Questions and answers on a nanobody binder for a DUF86 domain-containing protein

The target is a DUF86 domain-containing protein from Anaerolineae; its sequence, possibly one domain of the full protein, is: MRSEAQYLIDMVEAADAVARFLDGIERDAFLQDELRQSAVIQKIGVIGEAAGKISPELRGRYPDVSWSKIVGMRNLLVHGYFSIKETIVWTTATQSVPQLRTRISKILVQEFGIKL
The binder is a nanobody, numbered straight along its chain, and its starting sequence is: EVQLVESGGGLVQPGGSLRLSCAASGRTDSINAMAWFRQAPGQEREFVAGINWLGDKILYADSVRGRFTNSRDNSKNTLYLQMNSLRAEDTAVYYCAAETGLWGGDDFDASDVDYWGQGTLVTVSS

This is the structural model for those sequences.
């Protein structure tokens, strides 16, 4: 059985992958790069799936994290074969994901003593 | 950055009408949803009405359903709130709110708002 700590680690690792995929990449280049967009979207989906596995008890201790929105986003990405706006993906990947990474890493330390 | 500017507030008699506007500027192509919240003195901001871009979903608080109409301009950057049959309890500062990125659910919560306007005062009094 995958531990709750491992799901949080999965979120951090996926966030770090997003950062690597976008290292040195300008917004306009990202908007023209379907392969990179697909890679980033896949990692954002991992974040949403892992967030959905976190217990309600832990989520309740950290209400400043938008758990329901993060989980809901995963469903949108899975069923959104209609176009997803790449500008919205860019904003999520460059603003929301780094902020989430910072918060989840603090939870890992506080709840499990794990420092990434 | 997204900037939100509300307008249309004022003094109106009970039973009257007002139309609020919220103009969004800046990186508006990152906006996933927009909403109106309101705050009466001594109370927390409460949801009034919202529009989710991706789902084309329009949501209303029960207290305003049937009296208020939320809409957006098809040019995409202006949100409107038509307020009819106004009551004294509608007196509040009305705030425009925007959510950006893919952190999207079907509900609106003030803690999930990314950008707020400065607010416009609506006073319903005789």
Every structure and every outcome below is computed, with a model's judgment of the interface standing in for binding, and none of it is measured.

1. Take the starting design as the template. After D29T + W53Y + W103Y, how well does this binder bind? Probably less well than before, so the template stays as it is. In CDR1, the template's D29 forms a salt bridge with the target's R27, and its backbone hydrogen-bonds to T87. In CDR2, W53 only grazes the target's K85. In CDR3, W103 is buried against a broad patch that includes I70, M73, T92 and S96. The model cannot place any of the three new side chains reliably, so their contacts can't be read. Threonine has no charge to offer R27, which may be part of the problem, but the three edits come together and the blame can't be divided.

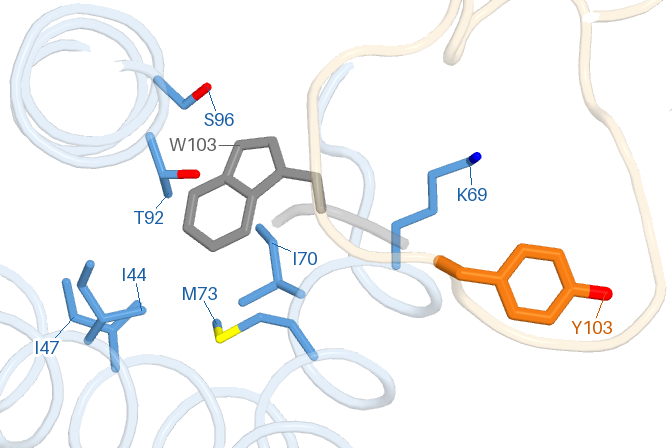
W103Y laid onto the earlier design's pose, with the old side chain in gray, the new one in orange and the target's I44, I47, K69, I70, M73, T92 and S96 in blue. Throughout, dashed lines are the polar contacts of just the one model drawn; only those that persist from model to model count as bonds in the text.

2. Could you kindly advise me whether D29Q, made alone, weakens or strengthens the grip of this binder on the target? It weakens it, according to the prediction, and D29 is retained. This is the same CDR1 position, where the aspartate pairs with the target's R27 and lies against T87. Glutamine is polar but carries no charge. The likely reason for the drop is that a neutral side chain cannot replace the salt bridge to a positive arginine. Q29 itself has no dependable placement in the model, so whether it finds some other partner is unknown.

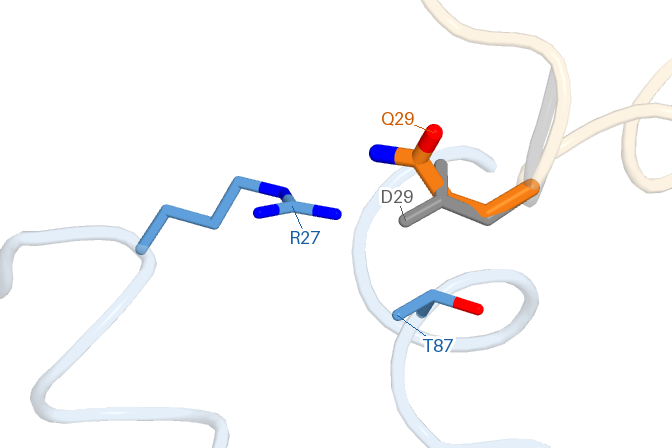
D29Q laid onto the earlier design's pose, with the target's R27 and T87.

3. Choose one label for N32T + D109R: beneficial, detrimental, or neutral. Beneficial, by the model's estimate, and both edits join the template. Neither N32 in CDR1 nor D109 in CDR3 has a lasting contact with the target beforehand. Afterwards T32 rests against the target's I88, while R109 reaches the loop at 63 to 66, where its side chain hydrogen-bonds to the backbone of P63 and to S66. Elsewhere, the binder's S30 gains a hydrogen bond to T91 and D112 gains a salt bridge with K69, while L102 gives up its contact with V89. A long, polar arginine plausibly suits this loop better than a short aspartate, though the mutant doesn't show how much each edit contributes.

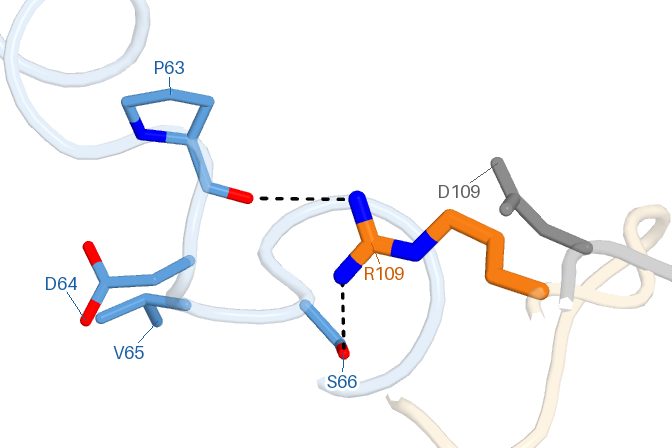
D109R, with the target's P63, D64, V65 and S66.

4. Is it true, as my colleague thinks, that the G104N + R109W variant of the binder binds the target more poorly than the template? Yes, your colleague is probably right, and neither edit is adopted. Both positions are in CDR3. G104 makes a backbone-to-backbone hydrogen bond with the target's K69; N104 has only faint contacts with K69, G72, M73 and L76. R109 holds P63 and S66 through hydrogen bonds, and W109 has no lasting contact at all. The binder's L102 also loses touch with L77. Tryptophan is large but cannot supply arginine's charge or its several hydrogen bonds, which may explain part of the decline. The asparagine may matter too, and this pair doesn't separate them.

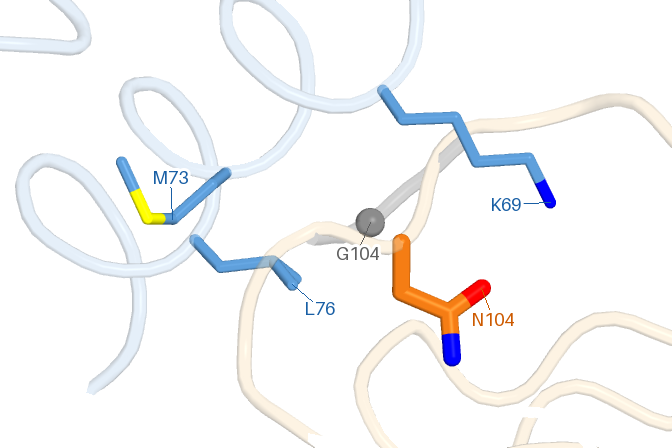
G104N, with the target's K69, M73 and L76.

5. Where does the D107I + R109L variant land relative to the template? Far below it, by prediction, so D107 and R109 both stay. In the template, the backbone of D107 hydrogen-bonds to the target's K69, and the side chain of R109 hydrogen-bonds to S66 and to the backbone of P63. Neither new residue is placed with any confidence, so there are no new contacts to compare. Both edits swap a charged side chain for a greasy one. Leucine cannot form the hydrogen bonds that R109 makes, which is a reasonable partial explanation, but the size of the fall belongs to the pair.

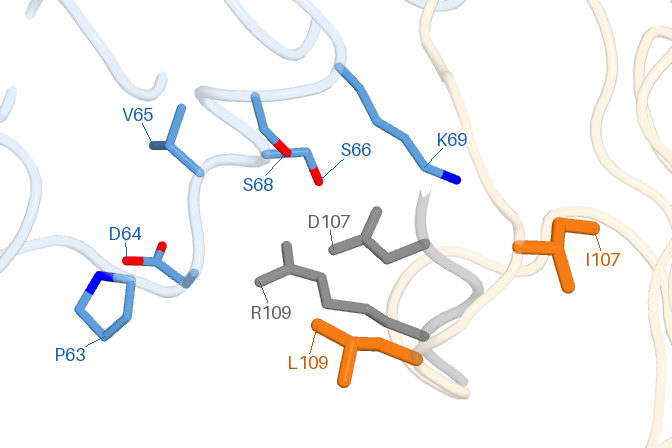
D107I and R109L laid onto the earlier design's pose, with the target's P63, D64, V65, S66, S68 and K69.

6. Would G105S make the binder better? Probably not; it looks worse, and the glycine remains. G105 is in CDR3 and has only slight contact with the target's K69. The serine that replaces it sits more fully against K69, which on its own sounds like a gain. At the same time, the backbone of the nearby D107 loses its hydrogen bond to that same lysine. One plausible reading is that the added side chain, small as it is, disturbs the loop, and that the lost hydrogen bond costs more than the new contact returns.

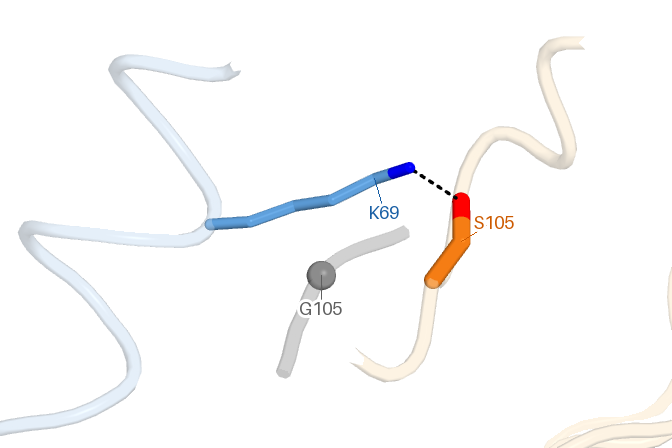
G105S, with the old binder laid onto the new pose and the target's K69 shown.

7. After L54M, how well does this binder bind? Probably about as well as before, and the template keeps its leucine. L54 is in CDR2 and leans on the target's L76. M54 keeps that contact and adds one with I84. Leucine and methionine are both nonpolar and similar in size, so it makes sense that one can stand in for the other here. The extra contact with I84 brings no clear predicted benefit.

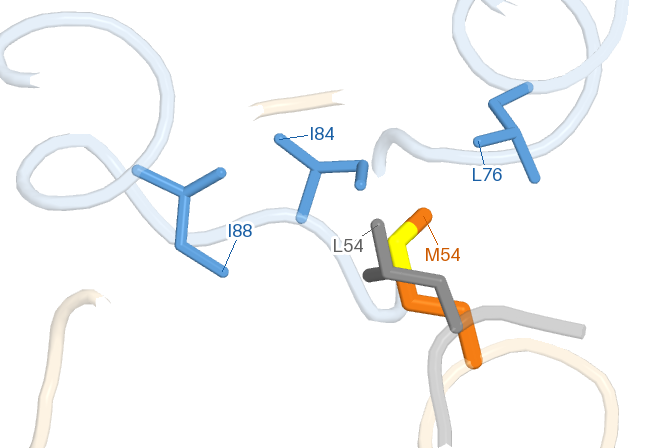
L54M, with the target's L76, I84 and I88.

8. Could you kindly advise me whether S30N + D112Q weakens or strengthens the grip of this binder on the target? It weakens it greatly in the model's view, and both edits are dropped. S30, in CDR1, hydrogen-bonds to the target's T91 and rests against it. D112, in CDR3, hydrogen-bonds to S66 and forms a salt bridge with K69. The model settles on no reliable position for N30 or Q112. Glutamine is neutral, so it cannot keep the charge pairing with K69, and that probably hurts. The share due to S30N remains unknown.

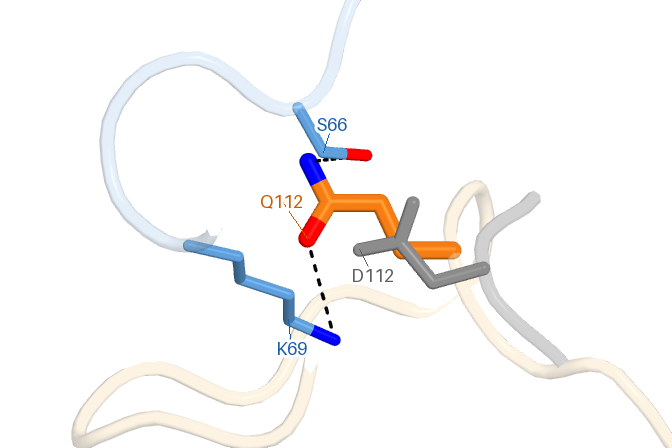
D112Q, with the target's S66 and K69.

9. Choose one label for D29Y + G104V + D112Q: beneficial, detrimental, or neutral. Detrimental, and strongly so by prediction; the template is unchanged. Two of these edits remove acids that face positive target residues, D29 opposite R27 and D112 opposite K69. The third replaces G104, whose backbone hydrogen-bonds to the backbone of K69. None of the new side chains has a trustworthy placement. Losing two negative charges next to two positive residues is a likely contributor, but this mutant cannot say what the valine does on its own.

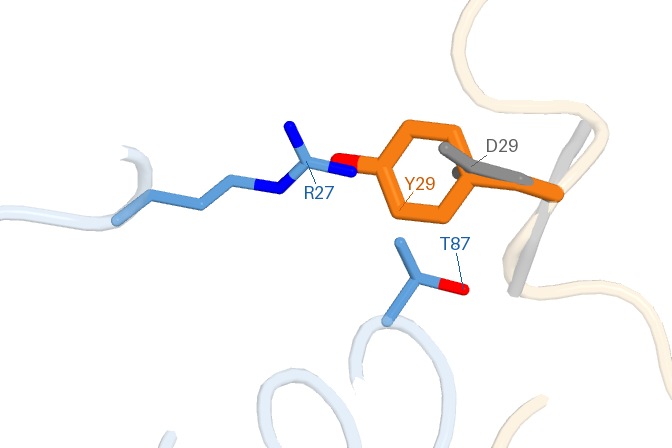
D29Y laid onto the earlier design's pose, with the target's R27 and T87.

10. Is it true, as my colleague thinks, that the G101K variant of the binder binds the target more poorly than the template? Yes, that is what the model expects, and the glycine is kept. G101 is in CDR3 and lightly touches the target's I88, T91 and T92. K101 lies against S96 instead, and the binder's W53 picks up a contact with I84. In exchange, S30 loses its hydrogen bond to T91 and L102 loses its contact with L77. The long, charged lysine probably fits poorly where a glycine had been, at the expense of its neighbors' contacts.

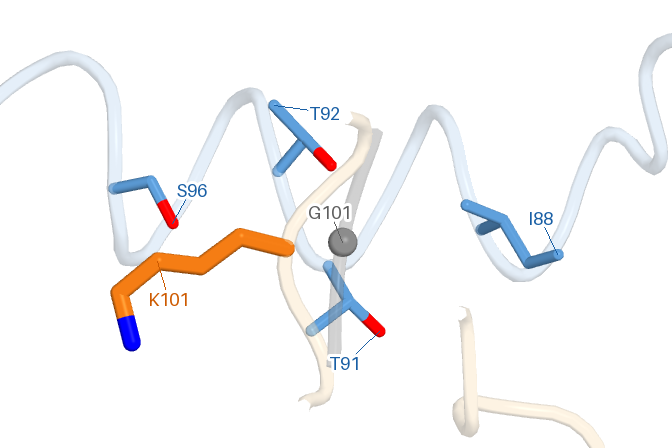
G101K, with the target's I88, T91, T92 and S96.

11. Where does the E99K + W103F + R109S variant land relative to the template? Far below it, the prediction says, and none of the three CDR3 edits is carried forward. E99 forms a salt bridge with the target's K69, whereas K99 puts a second positive charge near that lysine. F103 keeps contacts with I70, M73 and S96 and adds T92 and L100, but it loses K69 and the hydrogen bond W103 makes to S96. S109 merely brushes K69, where R109 had hydrogen bonds to P63's backbone and to S66. Repulsion between like charges is a sensible partial reason, though the three effects can't be told apart.

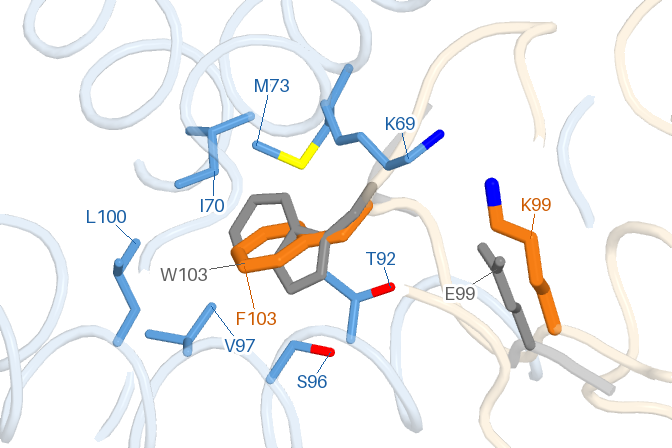
E99K and W103F, with the target's K69, I70, M73, T92, S96, V97 and L100.

12. Would D29E + G104V + D112G make the binder better? Probably not; it looks much worse, and the template stands. D29E keeps the negative charge facing the target's R27 but on a longer side chain. D112G removes the side chain that hydrogen-bonds to S66 and pairs with K69. G104V again alters the glycine whose backbone bonds with that of K69. The model has no confident position for any of the new residues. Glycine cannot replace the acid at 112, which likely counts against this mutant, while the separate effects of D29E and G104V stay hidden.

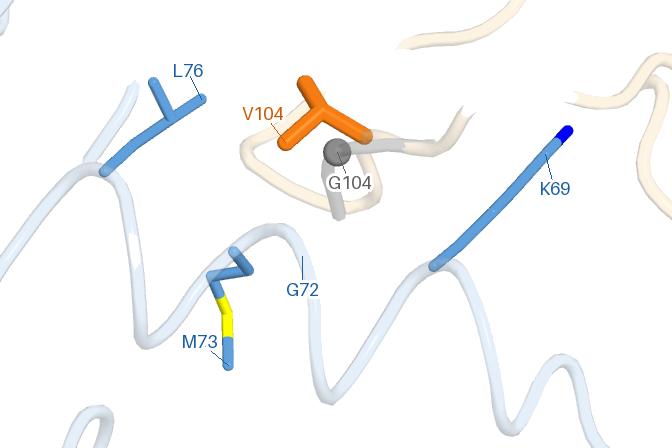
G104V, with the target's K69, G72, M73 and L76.

13. After S111R, how well does this binder bind? Probably better than before, and R111 enters the template beside T32 and R109. S111, in CDR3, has no lasting contact with the target. R111 hydrogen-bonds to the backbone of P63 and lies against P63 and D64. This is a single edit, so the predicted gain is its own. The likely reason is that a long, positively charged side chain gains contacts with this loop, whose D64 is negative, where a short serine had none.

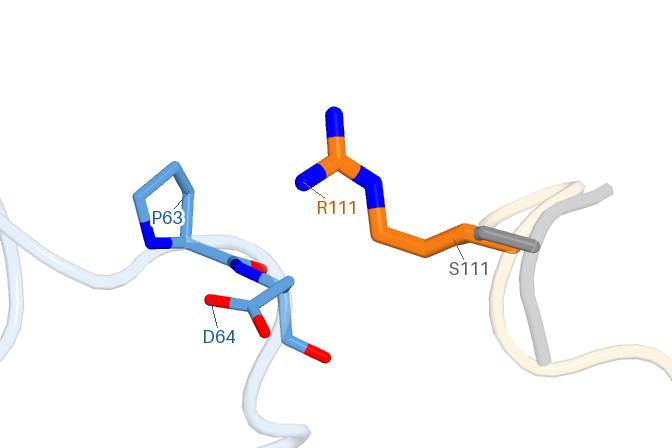
S111R, with the target's P63 and D64.

14. Could you kindly advise me whether D112W weakens or strengthens the grip of this binder on the target? It weakens it, as far as the model can tell, so the aspartate stays. In the template, D112 hydrogen-bonds to the target's S66 and lies against K69. W112 still presses on both residues, but the hydrogen bond is gone, and the neighboring R109 loses its bond to the backbone of P63. A bulky, neutral aromatic ring probably cannot make up for a small acid beside a lysine.

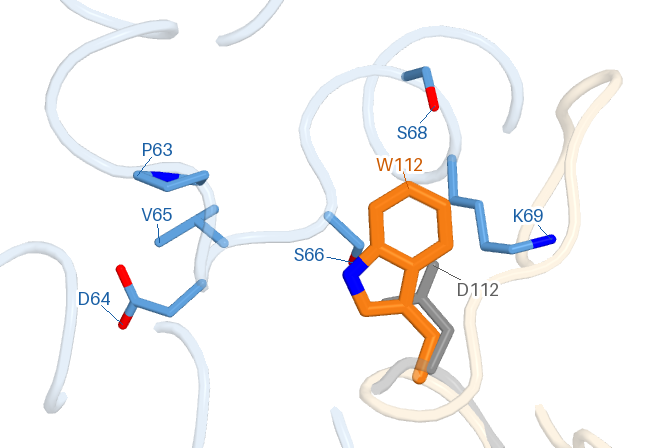
D112W, with the target's P63, D64, V65, S66, S68 and K69.

15. Choose one label for D112S: beneficial, detrimental, or neutral. Detrimental, by prediction, and D112 is kept again. Serine is small and polar, and it does find a hydrogen bond to the target's K69. It loses the one to S66, however, and it has no negative charge to set against the lysine. That missing charge is the probable reason for the decline, since the new hydrogen bond alone doesn't rescue the mutant.

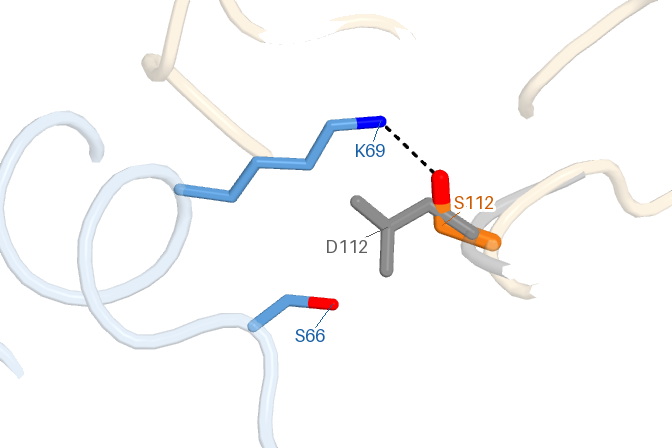
D112S, with the target's S66 and K69.

16. Is it true, as my colleague thinks, that the G104V variant of the binder binds the target more poorly than the template? No, the model predicts a stronger grip, and V104 joins the template. The edit gives up G104's backbone hydrogen bond with the target's K69, and V104 itself has only light contact with K69 and L76. Its neighbors shift: L102 and W103 both reach I44, while W103 leaves K69. The added nonpolar contact with I44 may account for the predicted gain. The same edit appeared in two mutants that fared far worse, but alongside changes at D29 and D112 and on an earlier template, so those results don't count against the valine itself.

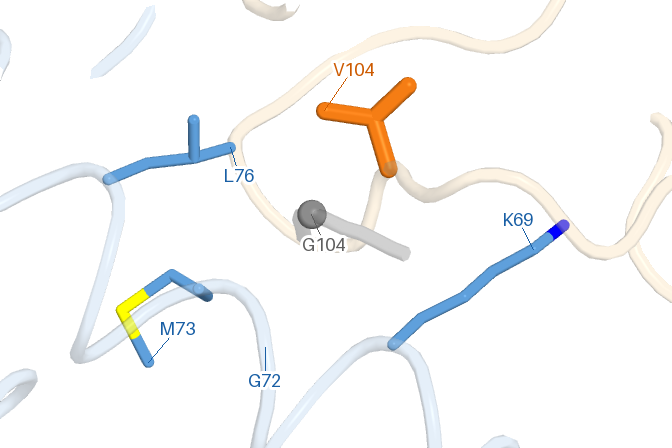
G104V, with the target's K69, G72, M73 and L76.

17. Where does the G55N + T100V + W103P variant land relative to the template? Above it, by prediction, and all three edits are adopted. In CDR2, neither G55 nor N55 has a lasting contact with the target. In CDR3, V100 settles against T91, which T100 only grazed. P103 keeps contact with I70 and M73 and regains K69, but gives up W103's contacts with I44, T92, S96, V97 and L100. Around them, L102 gains a backbone hydrogen bond to S96 but loses I44 and I88, L54 loses L76, and R109 hydrogen-bonds to S66 and to the backbone of D64. With gains and losses on both sides, the contacts don't clearly explain the improvement, and no single edit can claim it.

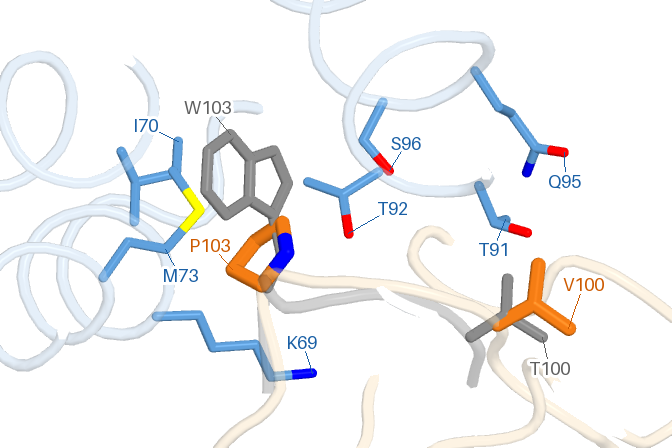
T100V and W103P, with the target's K69, I70, M73, T91, T92, Q95 and S96.

This last mutant is the best design overall, predicted to be far better than the starting one. It carries N32T, G55N, T100V, W103P, G104V, D109R and S111R, and its sequence is: EVQLVESGGGLVQPGGSLRLSCAASGRTDSITAMAWFRQAPGQEREFVAGINWLNDKILYADSVRGRFTNSRDNSKNTLYLQMNSLRAEDTAVYYCAAEVGLPVGDDFRARDVDYWGQGTLVTVSS

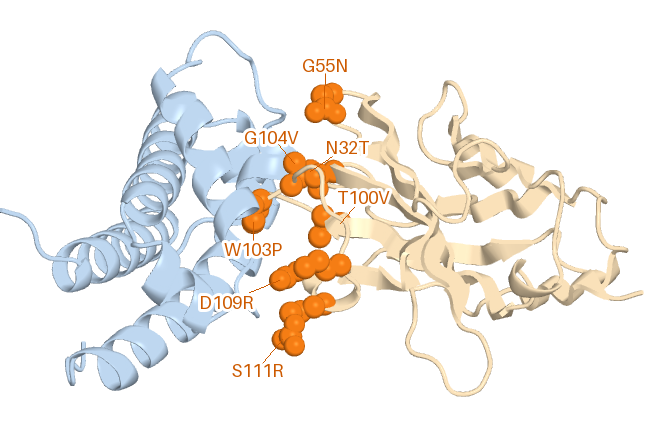
The whole final complex, with the target in pale blue, the binder in pale orange and the side chains that differ from the start as orange spheres.

What does this target want from a binder? The predictions favor acids facing its positive residues. At 29, aspartate pairs with the target's R27; the neutral glutamine alone does worse, and threonine, tyrosine and glutamate appear only in losing combinations. At 112, aspartate serves both S66 and K69; serine and tryptophan each do worse alone, and glutamine and glycine fail in company. E99 also pairs with K69, and lysine there is best avoided, though it was tried only with other edits.

The loop from P63 to S66 favors long, positively charged side chains. Arginine at 111 helps by itself. Arginine at 109 arrived with N32T, and its replacements by tryptophan, leucine and serine all came in losing groups, so its case is good but less certain.

Against the helices, the predictions favor modest nonpolar side chains: L102 over M73, L76 and T92, and valine at 104. Leucine and methionine are interchangeable at 54. Valine at 100 and proline at 103 belong to a winning set but are unproven singly, and the proline shows that a large aromatic at 103 isn't essential in that setting. Glycine is favored at 101 over lysine and at 105 over serine. One weak spot remains: the binder's own R27 lies close to the target's R27, like charge near like, and no mutant tests a change there.